User: The target is an ArsR family transcriptional regulator from Sorangium cellulosum.

Target sequence: MLNHMVQCSSARLDASFAALSDATRRGVLEQLGRADASITDLAERFHMTLTGMKKHVGVLERAGLVTTEKVGRVRTCKLGPRGLDEETAWIERYRQLWAARFDELDKVIEELKRKENVDGRK

Starting minibinder: SITPKENVESLFFVLYQIIQYAMRLLKKIQSIKSKKNQKKIAQILYKDLKILLKDIKRFKNPLKADPEYVAILKQDIKDVKEIMRELKKLM

The predicted pose of the binder on its target:
Amino acid sequence: MLNHMVQCSSARLDASFAALSDATRRGVLEQLGRADASITDLAERFHMTLTGMKKHVGVLERAGLVTTEKVGRVRTCKLGPRGLDEETAWIERYRQLWAARFDELDKVIEELKRKENVDGRK
Amino acid sequence: SITPKENVESLFFVLYQIIQYAMRLLKKIQSIKSKKNQKKIAQILYKDLKILLKDIKRFKNPLKADPEYVAILKQDIKDVKEIMRELKKLM
Repeated sequence: MLNHMVQCSSARLDASFAALSDATRRGVLEQLGRADASITDLAERFHMTLTGMKKHVGVLERAGLVTTEKVGRVRTCKLGPRGLDEETAWIERYRQLWAARFDELDKVIEELKRKENVDGRK
Repeated sequence: SITPKENVESLFFVLYQIIQYAMRLLKKIQSIKSKKNQKKIAQILYKDLKILLKDIKRFKNPLKADPEYVAILKQDIKDVKEIMRELKKLM
């Protein structure tokens, strides 16, 4: 049960980091944070073909970082409703997991060293 | 608000913090007088670092589009492996 949920979260996280790994896709997300834009507008701004930008937007949309909507003949892109909240929360949880793991080990080490000092006085 | 670049960089900062903490734990373990206790604790940290190493290697694949990100993660792998080599001497 829990392993299944972790695997699904891991696959989503991998897709998110893959989407964020590319400098153009990071730039697209930053631009959409300022204003919604058509794919044509994005292609012009980022100096690439419409086909190239559609591929980038597709990666972002599959990762849930962007949504698209047809308004007439124009496909408008905008930030997904969650933004980067899922990625940010995961990174913080990862930090907390490792901090707790190492804090526990550190406490064990400090207790062992304390006992060595007491025993060494004998 | 956090930018997409800052989001990825926060992961790298978290990994840096974890690796720095592991280095401090290694130093503390090296100072344990009882070889029995030292070996036991070294084995625990080594096992934890095997998990961390797997995580870092897993991050490298989705982040491969940026060679700067790959370079950071390759250095992290090297650093973790060095700590593990030092721990192995105590085991």

Every structure and binding effect discussed here is computed, not measured.

What does Y21→E do in the binder's first helix?

Model: Predicted affinity stays about the same. Y21 lies against target F102 and hydrogen-bonds to D103. Glutamate keeps the F102 contact but loses the bond and sits near the like-charged target D106. Binder R24 gains a salt bridge to D106, which may compensate. The starting design remains the template, the one each new mutation is made on.

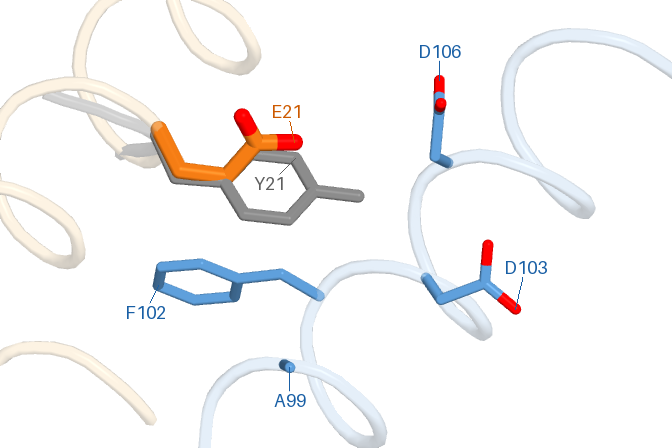
Y21→E, with the old side chain in gray, the new one in orange, and target F102, D103 and D106 in blue. Dashes in these pictures mark polar contacts in a single prediction; the description keeps to bonds found in a majority of the models.

User: And I44→N, in the second helix?

Model: It scores level with the template and is not kept. Isoleucine rests against target L105, whereas the polar asparagine hardly reaches it, suggesting that this hydrophobic contact is dispensable.

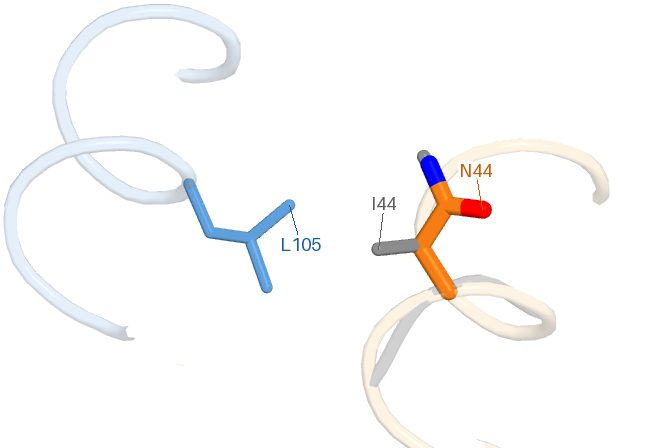
I44→N beside target L105.

User: What about Y69→D, in the third helix?

Model: This is a poorer predicted binder, so Y69 stays. Tyrosine contacts target S21 and R26 and hydrogen-bonds to the latter; aspartate offers only a salt bridge to R26. Elsewhere, binder V8 loses target L20, binder P62 loses target D14, and a backbone hydrogen bond to S21 shifts from binder L63 to P62. A charge pair apparently cannot replace the ring's support here.

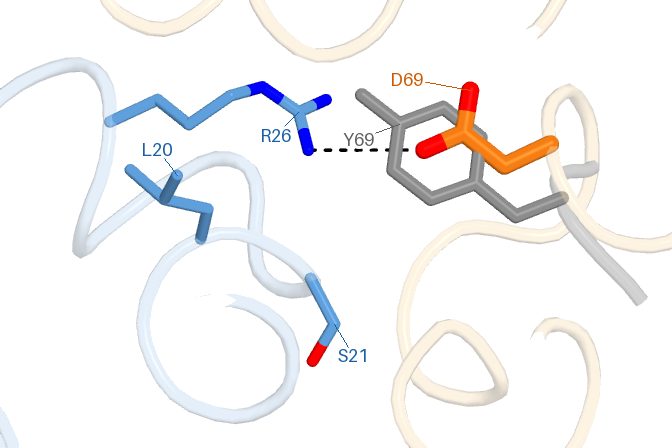
Y69→D with target L20, S21 and R26.

User: How does Y21→R fare?

Model: Modelled binding is essentially unchanged. Arginine still meets target F102 and replaces the tyrosine's hydrogen bond with salt bridges to target D103 and D106. Although it complements this acidic patch, neither charge tried here makes a clear difference, and the template keeps Y21.

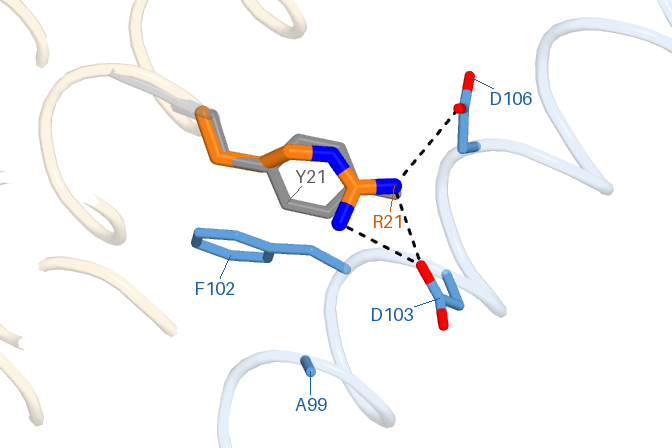
Y21→R with target F102, D103 and D106.

User: What happens with A65→T, in the loop after the second helix?

Model: Predicted affinity holds steady, and A65 stays. Both residues touch target S21 and D22 and hydrogen-bond to S21 through the backbone, a bond that needs no particular side chain.

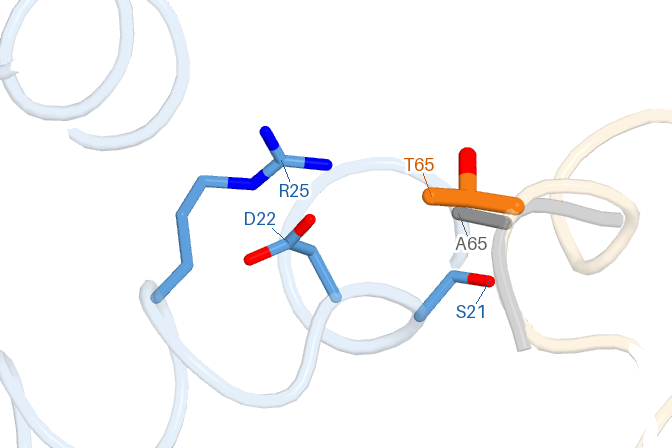
A65→T near target S21 and D22.

User: And D48→W, in the second helix?

Model: The step is neutral for predicted binding and is not carried forward. Tryptophan lies against target W98 and R101, just as aspartate does, so the much larger side chain fits but finds no new partner.

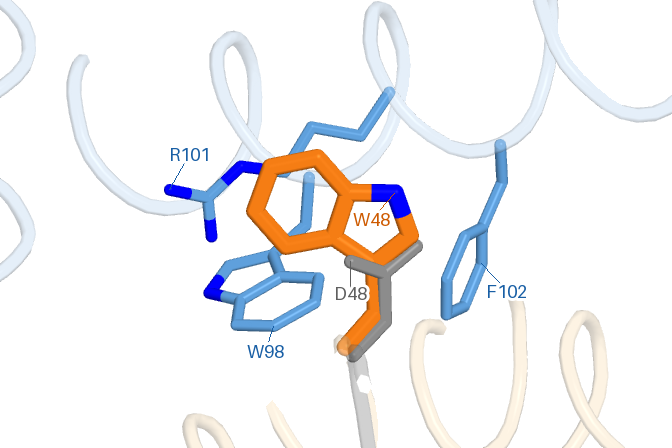
D48→W beside target W98 and R101.

User: What does L45→F do in the same helix?

Model: It scores about the same as the template, which keeps leucine. Either side chain meets target F102 and L105, though with phenylalanine, binder I44 loses its contact with L105. The extra bulk seems to add nothing overall.

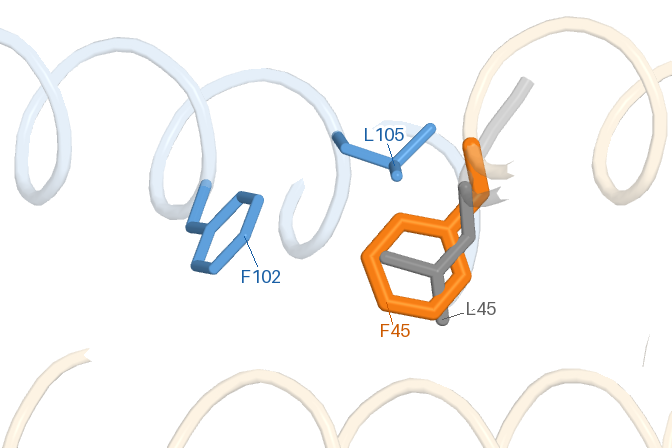
L45→F with target F102 and L105.

User: How about K33→V, in the loop between the first two helices?

Model: The modelled interaction is about as strong as before, and K33 remains. Valine preserves both the contact with target E116 and the backbone hydrogen bond to it, so lysine's charge appears unnecessary.

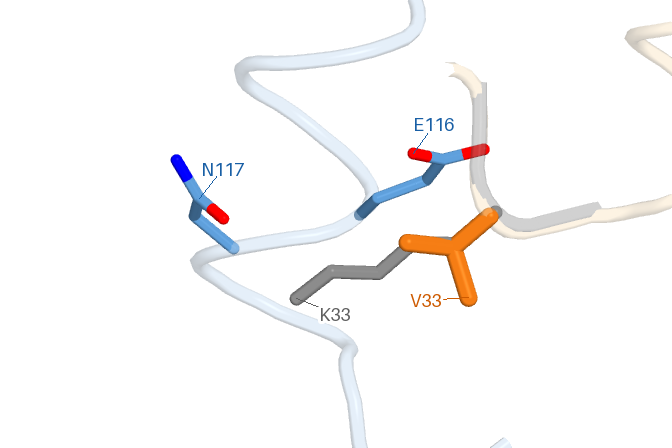
K33→V near target E116 and N117.

User: And K5→A, early in the first helix?

Model: Predicted binding hardly moves. Lysine and alanine alike only graze target R26, and binder A65 loses its contact with target D22 at no evident cost. The template is unchanged.

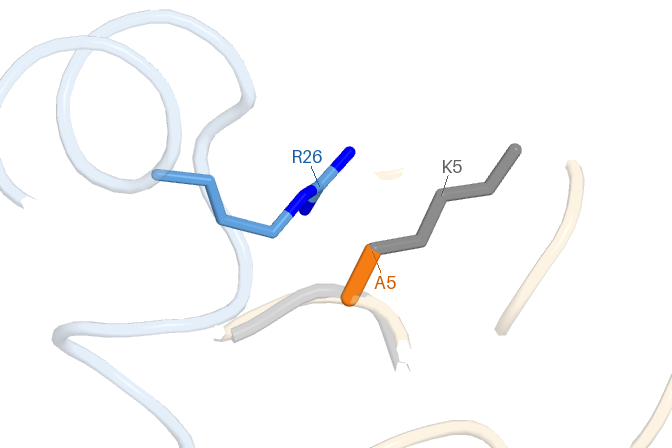
K5→A near target R26.

User: What comes of N7→L, in that same helix?

Model: Predicted affinity rises, and this design becomes the template. Asparagine touches target L84 and hydrogen-bonds to T88. Leucine gives up the bond and nestles among target L84, E87, T88 and I91, while binder V14 loses its contact with I91. A nonpolar side chain probably suits this partly hydrophobic patch better than an amide, which must shed water to enter it.

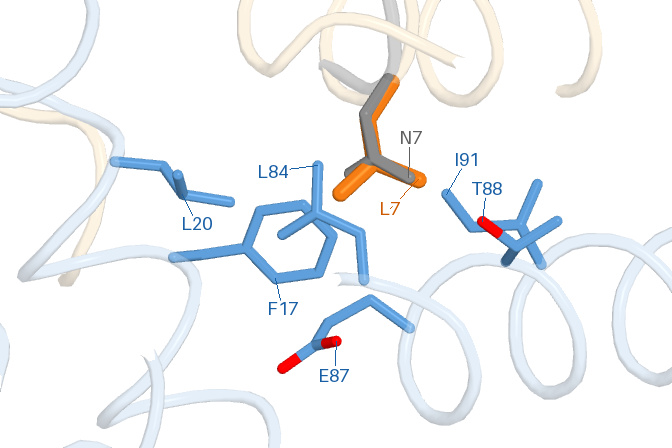
N7→L with target L84, E87, T88 and I91.

User: What if that is followed by L7→V?

Model: It scores on a par with the new template, so L7 stays. Of leucine's target partners, the shorter valine retains only L84. That suggests the previous gain comes more from nonpolar character than from reaching E87, T88 and I91.

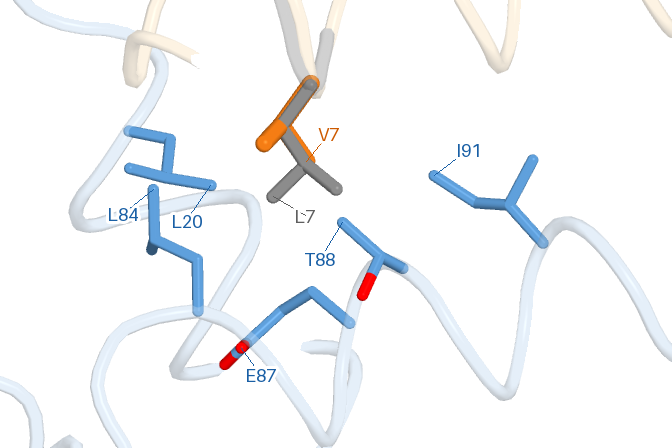
L7→V with target L84, E87, T88 and I91.

User: And P4→L, near the start of the first helix?

Model: The modelled interaction gets far weaker, and P4 is retained. Proline sits among target R26, L29, E30 and L84; leucine keeps only R26 and picks up L20. Farther along, binder P62 loses target D14, and binder L63 loses its contact and backbone hydrogen bond with target S21. A restored contact from binder V14 to target I91 and a salt bridge from binder D48 to target R101 do not make up for this. Proline's compact, rigid ring may help seat this whole end of the binder.

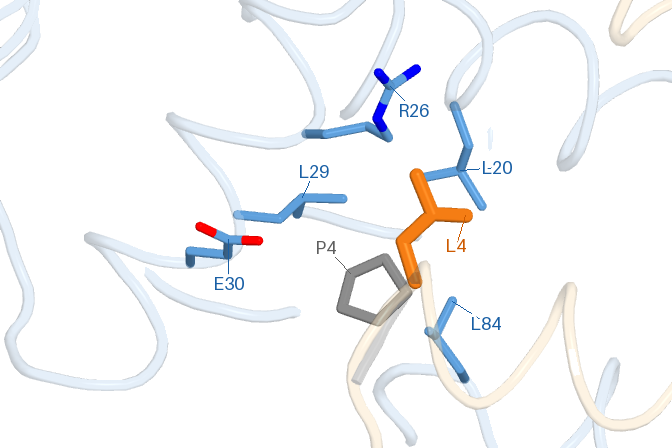
P4→L with target L20, R26, L29, E30 and L84.

User: What does I41→A do in the second helix?

Model: It leaves predicted affinity about where it is, and is not adopted. Isoleucine contacts target L105, I109 and L112, while alanine just brushes the first two. The contacts do not explain why this loss costs so little.

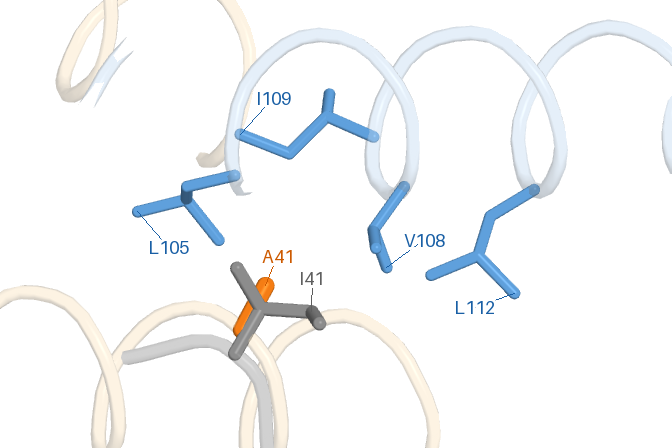
I41→A facing target L105, I109 and L112.

User: And I51→L, farther along that helix?

Model: The result is an equally good predicted binder, and I51 stays. Both isomers lean on target W98, which seems to accept either hydrophobic shape.

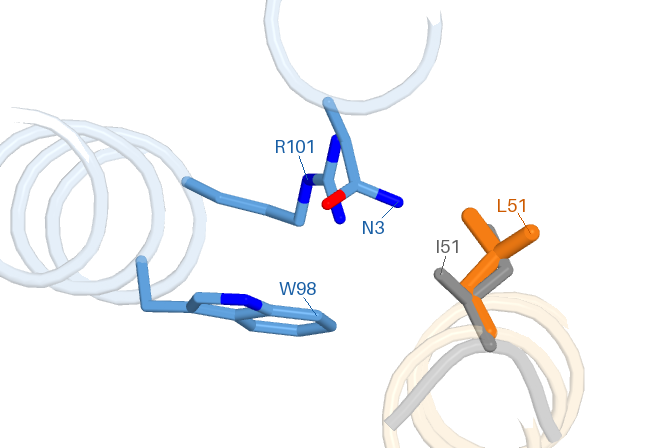
I51→L near target W98 and R101.

User: How does D48→S turn out?

Model: There is no real change in modelled binding, so the template keeps D48. Serine holds the contact with target W98 but lets go of R101. With aspartate, tryptophan and serine all comparable, this position looks permissive.

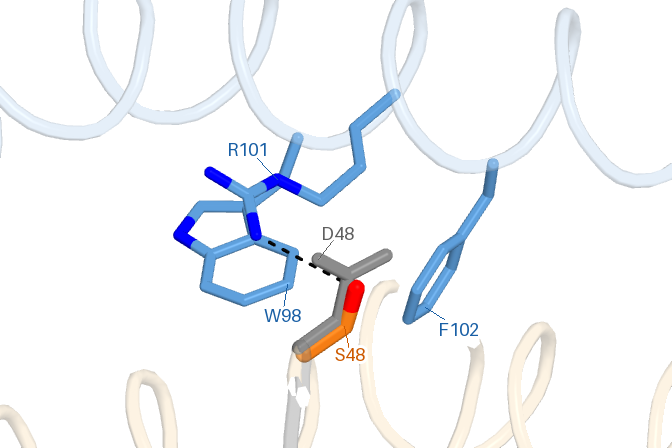
D48→S beside target W98 and R101.

User: What about P62→N, near the end of the second helix?

Model: This mutation is predicted to boost binding, and it joins the template. Proline touches target D14, F17 and A18. Asparagine drops A18, keeps the other two and adds a hydrogen bond to D14. Binder K64 also gains a backbone hydrogen bond to target S21 as binder D66 loses one. The benefit may come from giving the acidic D14 a donor, from freeing the backbone of proline's constraint, or both.

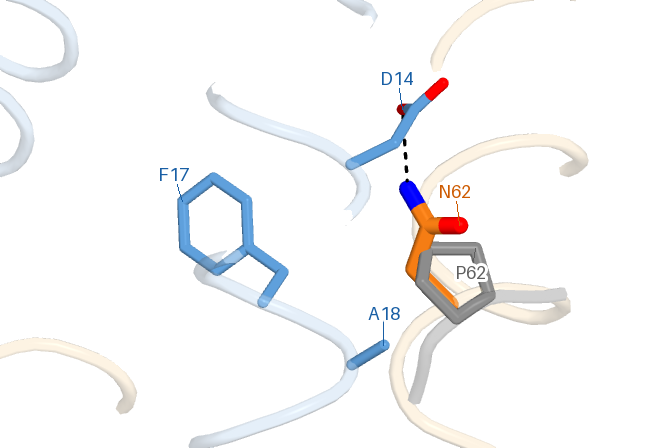
P62→N with target D14, F17 and A18.

User: Which design is best overall?

Model: The one carrying N7→L + P62→N, which scores far above the starting design and has a confidently predicted interface.

Final sequence: SITPKELVESLFFVLYQIIQYAMRLLKKIQSIKSKKNQKKIAQILYKDLKILLKDIKRFKNNLKADPEYVAILKQDIKDVKEIMRELKKLM

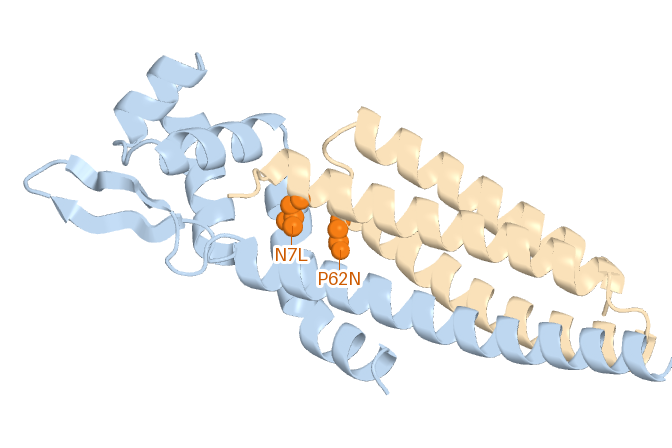
The final complex, with the target in pale blue, the binder in pale orange, and the side chains from N7→L + P62→N as orange spheres.

User: What does this target want from a binder?

Model: The predictions favor a nonpolar residue, leucine or valine, at binder position 7 beside target L84, and asparagine at 62, where it can hydrogen-bond to target D14. They also favor keeping the compact P4 against target R26, L29, E30 and L84, and the aromatic Y69 against R26. Nearby, the backbone of binder residues 63 to 65 hydrogen-bonds to target S21.

In the model, binder I18, L25, L45, L52 and F59 cover the target's aromatic stretch of W90, Y94, W98 and F102. Hydrophobic side chains look appropriate there, although only position 45 is tested. Binder positions 5, 21, 33, 41, 44, 45, 48, 51 and 65 tolerate the individual mutations tried, with no predicted benefit from added bulk or charge. What the predictions argue against is leucine in place of P4, and trading the Y69 ring for aspartate, even with a salt bridge in return.